Side-chain preferences at the interface of a minibinder with a Halobellus CheY-like domain

The binder covered a largely hydrophobic surface of its target, where helices bearing aromatic and aliphatic side chains flanked a strand with accessible backbone groups. The target was a CheY chemotaxis protein or CheY-like receiver domain from Halobellus, and the binder was an 81-residue minibinder.

Target sequence: MTFRRLGSRGPSHPPVEPLDIADETGDADVLVVEDNPGDVRLFEEAFAGLDADVLCLRSSREIPDLLAQIRRGEVVSPALILSDLNMPGVDGFDILARIKSSDELRAIPVVIFSGSTMEKDITRAYELGANAYVSKPTDVDEYLSALEALTDFWVQ

Starting binder: MIFELSEGKTLRIALILKNPKQAQFVASVRDENGNPVADNAALQRDANGEWHFPKAEYLDEGVKEEIVEAAEEYLEEEAAQ

Here is the predicted structure of the unmutated complex.
Amino acid sequence: MTFRRLGSRGPSHPPVEPLDIADETGDADVLVVEDNPGDVRLFEEAFAGLDADVLCLRSSREIPDLLAQIRRGEVVSPALILSDLNMPGVDGFDILARIKSSDELRAIPVVIFSGSTMEKDITRAYELGANAYVSKPTDVDEYLSALEALTDFWVQ
Amino acid sequence: MIFELSEGKTLRIALILKNPKQAQFVASVRDENGNPVADNAALQRDANGEWHFPKAEYLDEGVKEEIVEAAEEYLEEEAAQ
């Protein structure tokens, strides 16, 4: 899976094909790590009304390369990273630890936005340096409002 | 929302989520010169009304009290609808 711009609309939504990121910069105001199609659609709805460039990574394999590009100044640091914990092949705690252990990256706010309400997940996320842990609301309006508030707080 | 705090500090605070179990905020505090005192601090109020700073427990207690007072004022204004 490659990058997907959110808030941008083409004539179709082809979410299954990976894109070659060599032809597009990884620059974004918000970097989202999320692979659930329903959650991605809610992110699209929330961000459509905001003046923010959003990239969504649906697979963890691209993240080490993107983070290295940010460290080297080849990609502009995002103002916010929103990451899920529970995706196939993705350990959200490893992503968080990788960001927060780097001198160049640890200033980037990382918010865990996850369906897990388990106290052990919340505690571990904060121990690894998460800036906030938000359990995904079940109410759609609360879900969208939380995303808007997080974006407004860090991007503006 | 921005609050003026003691000693020329400023607080920027936002409500992220409110449900029956908690109210959750993010906050940033700058001193009078614009230097961070508490940058990107998370705080939450649990169902018992107790406040927690899961990342920023090291903060000066006076600063934490001022942040809590601001968050409570925010919640009172929300409830006064």
């Amino acid at each position: 899976m490659t990058f997907r711009r959110l808030g941008s609309r083409g004539p179709s939504h082809p979410p299954v094909e990976p894109l070659d990121i060599a032809d597009e910069t990884g620059d974004a105001d918000v970097l989202v790590v999320e692979d659930n199609p329903g959650d991605v659609r809610l992110f699209e709805e929330a961000f459509a009304g905001l003046d923010a460039d959003v990239l969504c990574l649906r697979s963890s394999r691209e993240i080490p390369d993107l983070l290295a590009q940010i460290r080297r100044g080849e990609v502009v640091s995002p103002a916010l990273i929103l990451s899920d914990l529970n995706m196939p092949g993705v350990d959200g705690f490893d992503i968080l630890a990788r960001i927060k252990s780097s001198d160049e990256l640890r200033a980037i706010p990382v918010v865990i936005f996850s369906g897990s309400t388990m106290e052990k997940d919340i505690t571990r996320a904060y121990e690894l340096g998460a800036n906030a842990y938000v359990s995904k609301p079940t109410d759609v309006d609360e879900y969208l409002s939380a995303l808007e508030a997080l974006t407004d707080f860090w991007v503006q | 929302m921005i609050f003026e705090l003691s000693e020329g500090k400023t607080l920027r605070i936002a409500l992220i989520l409110k449900n029956p179990k908690q109210a959750q905020f993010v906050a940033s505090v700058r001193d009078e010169n614009g230097n961070p005192v508490a940058d990107n601090a998370a705080l939450q109020r649990d169902a018992n009304g107790e406040w927690h700073f899961p990342k920023a427990e090291y903060l000066d207690e006076g600063v934490k009290e001022e942040i809590v007072e601001a968050a409570e004022e925010y919640l009172e204004e929300e409830a006064a609808q």

The binder's second strand set R12 against target F153, I16 against an aliphatic patch and L17 against target P137. From its third strand, Q24 hydrogen-bonded to the backbone of target Y133, and V26 met target F153 and W154. Binder N40 lay against target N131 and W154, while binder A42, P54 and K55 gathered around target Y126.

All structures and binding effects were computed, not measured, and may be mistaken. Each variant was made from, and compared with, the best design so far, termed the incumbent.

1. With I16→A, the binder was predicted to hold the target far less firmly. The isoleucine had nestled among target V134, A146, A149 and L150, and the variant could not be placed reliably on the target. A methyl group was probably too small to fill this hydrophobic patch. The starting design remained the incumbent.

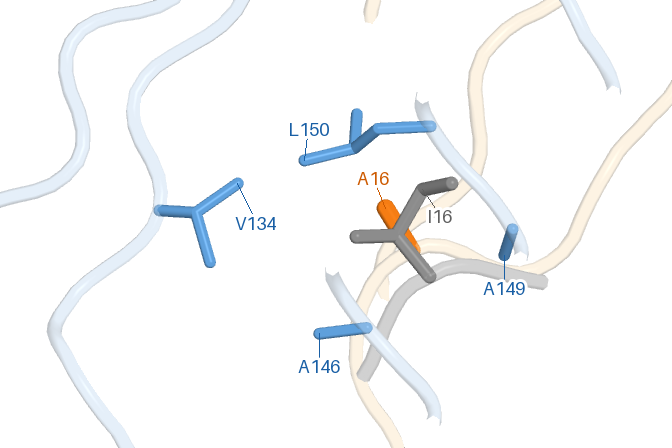
I16→A, laid onto the earlier design's pose, with the old side chain gray, the new one orange, and target V134, A146, A149 and L150 blue. Dashes in these pictures mark polar contacts in a single prediction; the text goes by what most predictions agree on, which may be fewer bonds.

2. Given P54→L, the model expected diminished binding. Leucine kept this loop position's contact with target Y126, but binder A42 lost touch with target A132, and binder K55 was no longer near target K100. Proline's rigid ring may have held the loop in a shape that seated its neighbours, and it was retained.

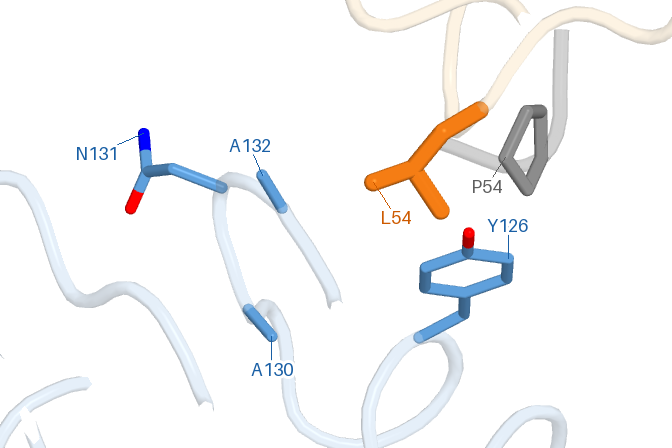
P54→L beside target Y126, A130, N131 and A132.

3. The prediction for R12→F was a large loss of binding. Arginine had both rested against target F153 and hydrogen-bonded to its backbone, whereas the variant had no dependable binding mode. A phenyl ring cannot donate that bond, and its rigid bulk may also have fitted poorly. The edit was dropped.

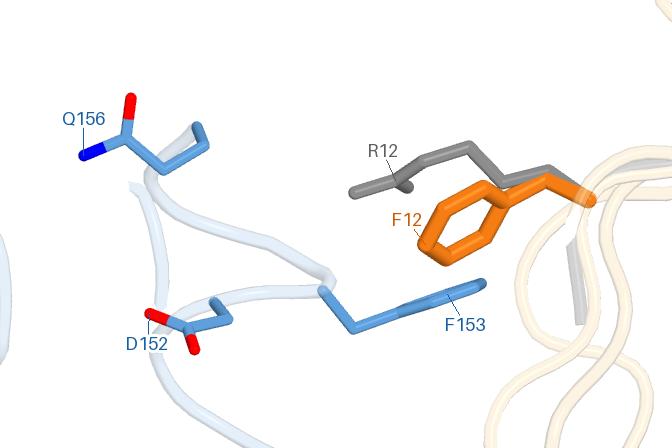
R12→F, laid onto the earlier design's pose, with target D152, F153 and Q156.

4. For K55→N, the computed verdict was improved binding. Lysine had touched target Y126 and bonded to the backbone of target G129, but it lay near another positive charge, target K100. Asparagine kept the Y126 contact and bonded to the backbone of target N131 instead. Relief of repulsion, the new bond or both may have helped, and this variant became the incumbent.

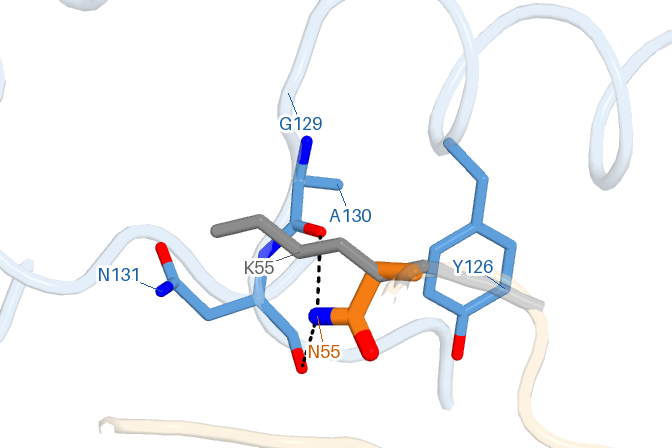
K55→N with target Y126, G129, A130 and N131.

5. With N55→D, the modelled binder held the target much less firmly. Contact with target Y126 survived, but the hydrogen bond to target N131 did not. Aspartate resembles asparagine in shape but has no donor, and its negative charge was plausibly unwelcome near backbone carbonyls. N55 was kept.

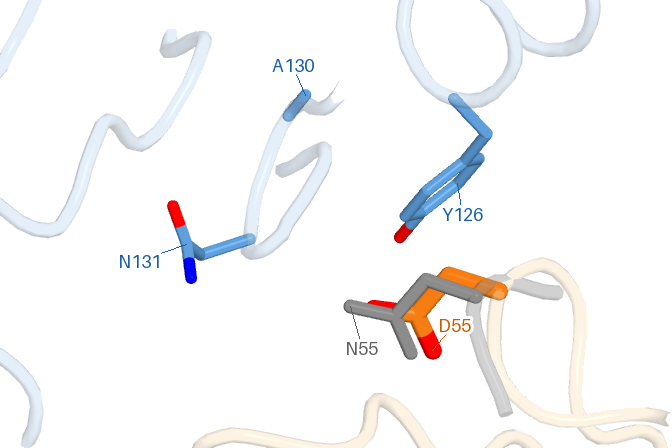
N55→D next to target Y126, A130 and N131.

6. Given Q24→S, binding was expected to weaken. Glutamine had reached the backbone of target Y133, while serine made no persistent contact with the target. Although still polar, it was apparently too short to span the gap, and the incumbent stood.

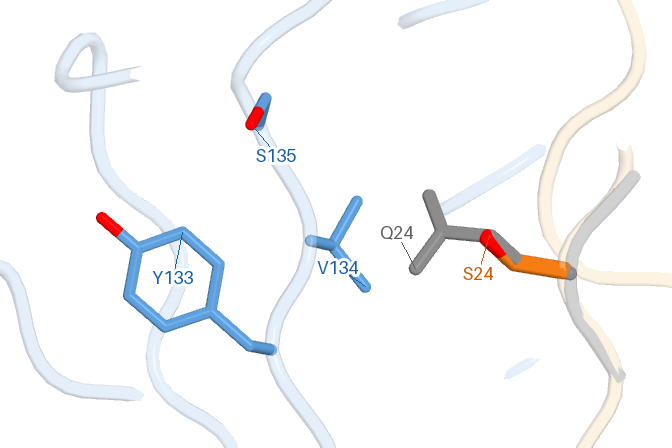
Q24→S with target Y133, V134 and S135.

7. The modelled result of A42→H was a severe loss of binding. Alanine, on the binder's fourth strand, had sat against target Y126, and with histidine no credible arrangement of the complex emerged. There was probably too little room for an imidazole ring, so close was the approach here. Alanine stayed.

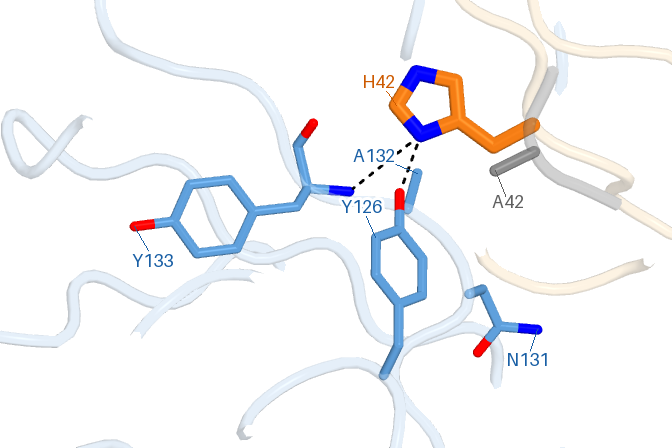
A42→H with target Y126, N131, A132 and Y133.

8. For I16→M, the computed verdict was greatly worsened binding. The fit against target V134, A146, A149 and L150 gave way to an uncertain placement of the binder, and the edit was discarded. Hydrophobicity alone seemed insufficient: isoleucine's compact, branched shape, which also suits a strand, may have mattered in a way that neither alanine nor flexible methionine could reproduce.

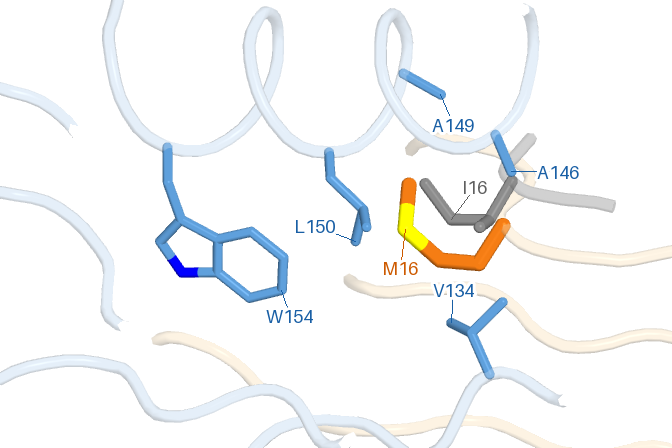
I16→M with target V134, A146, A149, L150 and W154.

9. With V26→A, the binder was predicted to hold the target about as firmly. Alanine still touched target F153 and W154, although binder I16 lost its contacts with target V134 and A146. A methyl group was seemingly enough to meet these large rings. As there was no clear gain, the incumbent kept V26.

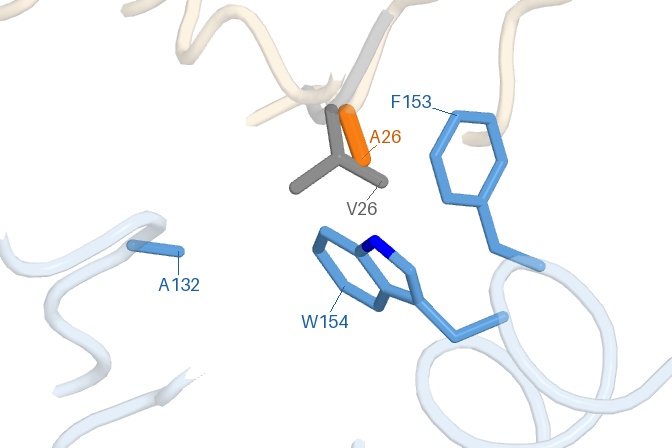
V26→A beside target A132, F153 and W154.

10. Given R12→Y, the model expected sharply diminished binding. Where arginine had engaged the side chain and backbone of target F153, tyrosine left the complex poorly defined, as phenylalanine had. Adding a hydroxyl apparently could not make a rigid ring substitute for a long, flexible donor. The incumbent was unchanged.

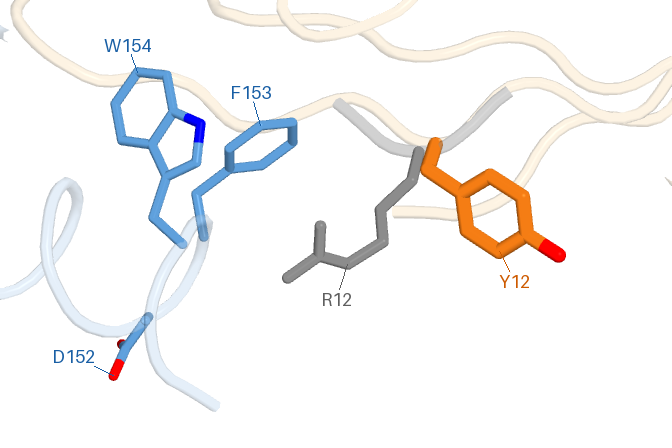
R12→Y with target D152, F153 and W154.

11. The prediction for S28→I was a gain in binding. Serine, on the binder's third strand, had only grazed target F153, whereas isoleucine settled against it and probably buried more of the ring. Elsewhere, binder N40 gained a hydrogen bond to target N131 while losing its bond and contact with target W154, and binder I16 parted from target V134. This variant, carrying both N55 and I28, became the incumbent.

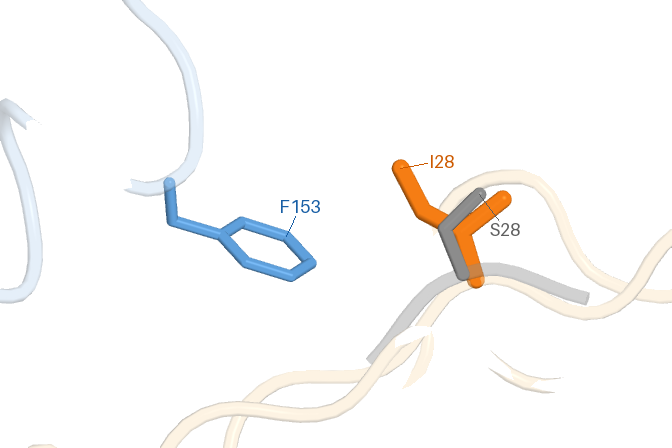
S28→I beside target F153.

12. For E57→Q, computed binding held steady. Neither residue at this loop position made lasting contact with the target, which probably explained why removing the negative charge mattered little. The edit was not adopted.

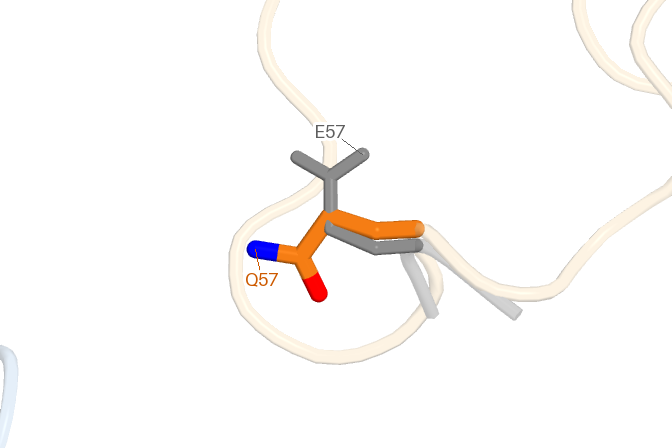
E57→Q, with no target residue close enough to be drawn.

13. With K9→R, the modelled binder held the target about as firmly as before. The exchange preserved a positive charge on the second strand, and neither side chain engaged the target consistently. K9 remained.

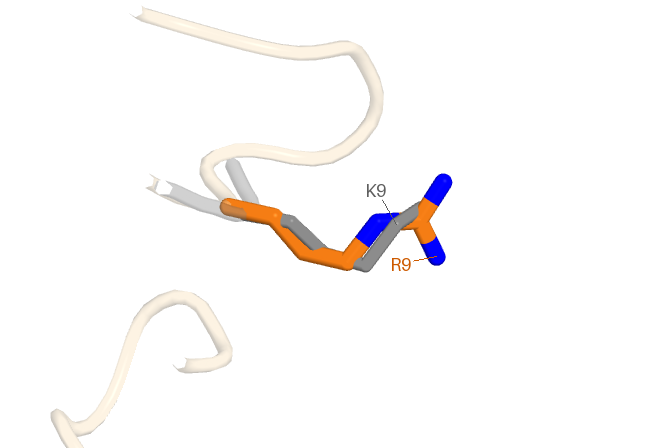
K9→R, with no target residue near enough to show.

14. Given P20→E, the model expected essentially unaltered binding. This loop residue had no stable partner on the target before or after the edit, so the added charge and backbone freedom seemed to be tolerated without benefit. The incumbent kept its proline.

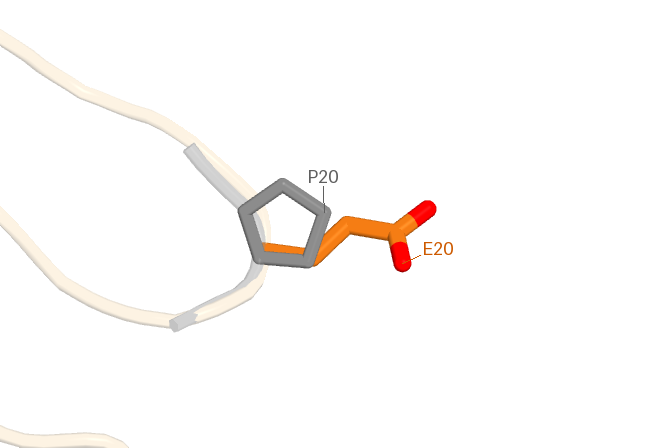
P20→E, with no target residue within drawing range.

15. The prediction for V68→I was no appreciable change in binding. On the binder's first helix, the slightly larger side chain found no regular contact with the target, just as valine had found none. The edit was set aside.

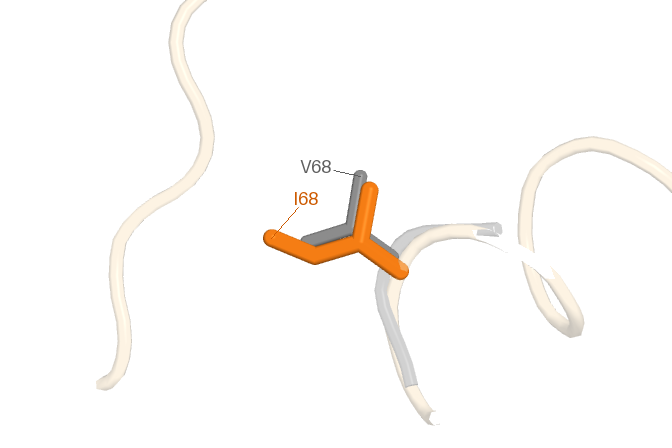
V68→I, with no target residue close enough to appear.

16. For Q24→Y, the computed verdict was much weaker binding. Tyrosine lay against target Y133 and V134, and binder I16 regained contact with V134, but the hydrogen bond to the Y133 backbone disappeared. The added contacts did not explain the outcome; the ring may have crowded the target strand or covered its polar backbone without satisfying it. Q24 was retained.

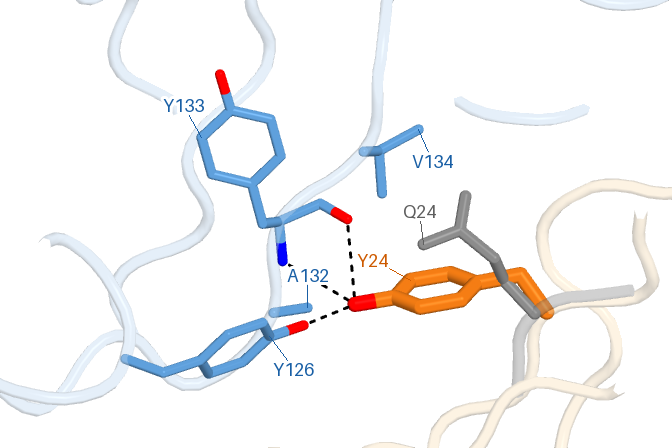
Q24→Y with target Y126, A132, Y133 and V134.

17. With Q24→I, the binder was predicted to hold the target roughly as firmly. Isoleucine only brushed target Y133 and V134, and both the bond to the Y133 backbone and that from binder N40 to target N131 were lost. Glutamine's bond therefore appeared replaceable. Intermediate size and a preference for strands may have let isoleucine compensate where serine and tyrosine could not. The incumbent stood.

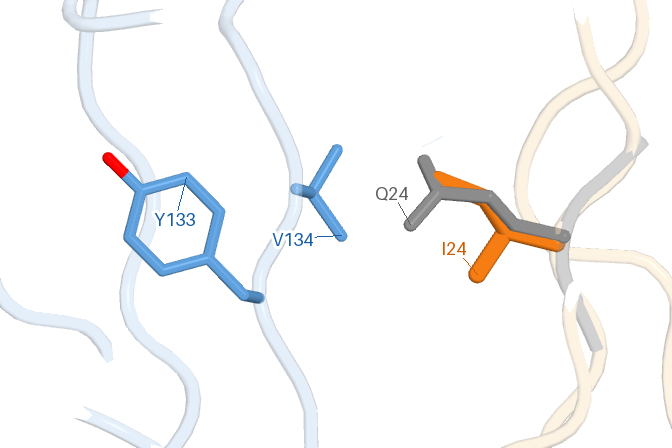
Q24→I beside target Y133 and V134.

18. Given A14→V, binding was expected to diminish. Alanine, on the binder's second strand, had touched target F153; valine also reached target A149, and binder I16 recovered target V134. These contacts did not account for the loss, although the extra bulk might have strained a close fit. A14 was kept.

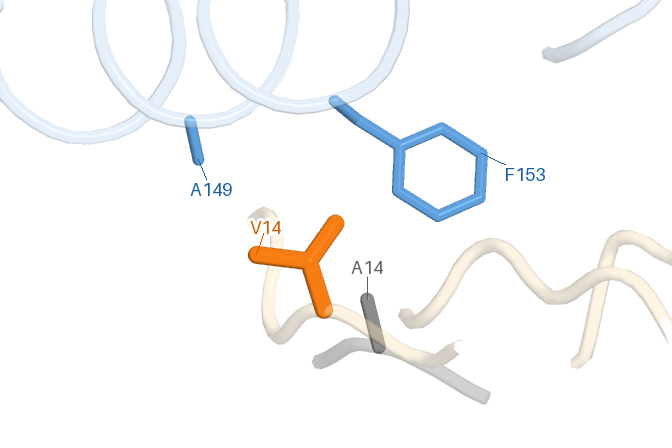
A14→V with target A149 and F153.

19. The modelled result of R12→L was a loss of binding. Leucine still leaned on target F153 but could not hydrogen-bond to its backbone. Unlike the aromatic replacements, it preserved a defined complex, suggesting that an aliphatic chain supplied part of arginine's contribution and that the polar tip supplied more. The edit was not carried forward.

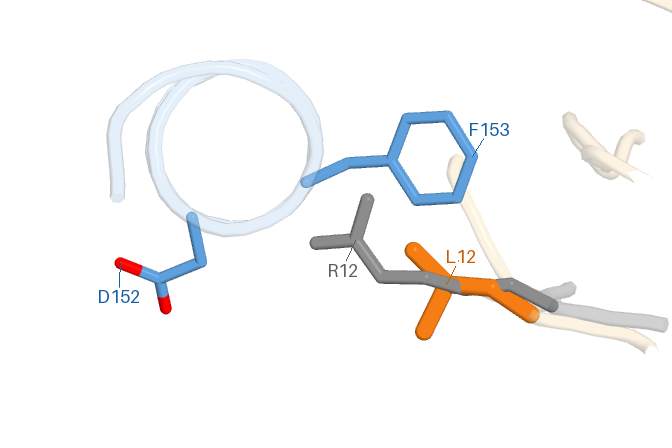
R12→L next to target D152 and F153.

The best design overall was variant 11, which combined K55→N with S28→I. It was predicted to bind far better than the starting design, and its interface was modelled with confidence.

Final binder: MIFELSEGKTLRIALILKNPKQAQFVAIVRDENGNPVADNAALQRDANGEWHFPNAEYLDEGVKEEIVEAAEEYLEEEAAQ

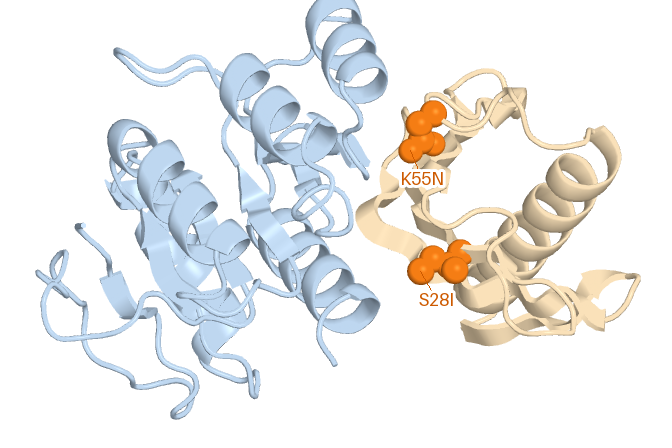
The whole final complex, with the target pale blue, the binder pale orange, and the side chains introduced by K55→N and S28→I as orange spheres.

Taken together, the predictions favored closely fitted hydrophobic side chains over the target's helices. Binder position 16 needed isoleucine, rather than alanine or methionine, against target A146, A149 and L150, with binder L17 alongside on target P137. Target F153 was best enclosed by binder R12, which also bonded to its backbone, by a small A14, by a branched I28 and by either valine or alanine at position 26.

Around target Y126, the predictions favored binder A42, P54 and a neutral amide at position 55. Neutrality may have been the more durable advantage there, since the bond from N55 to target N131 was absent from the final model. Opposite target Y133, binder position 24 suited a medium-sized residue, glutamine or isoleucine. The changes to avoid in the binder were aromatic rings at 12, 24 and 42, added bulk at 14, a very short side chain at 24, leucine at 12 or 54, and a charge of either sign at 55.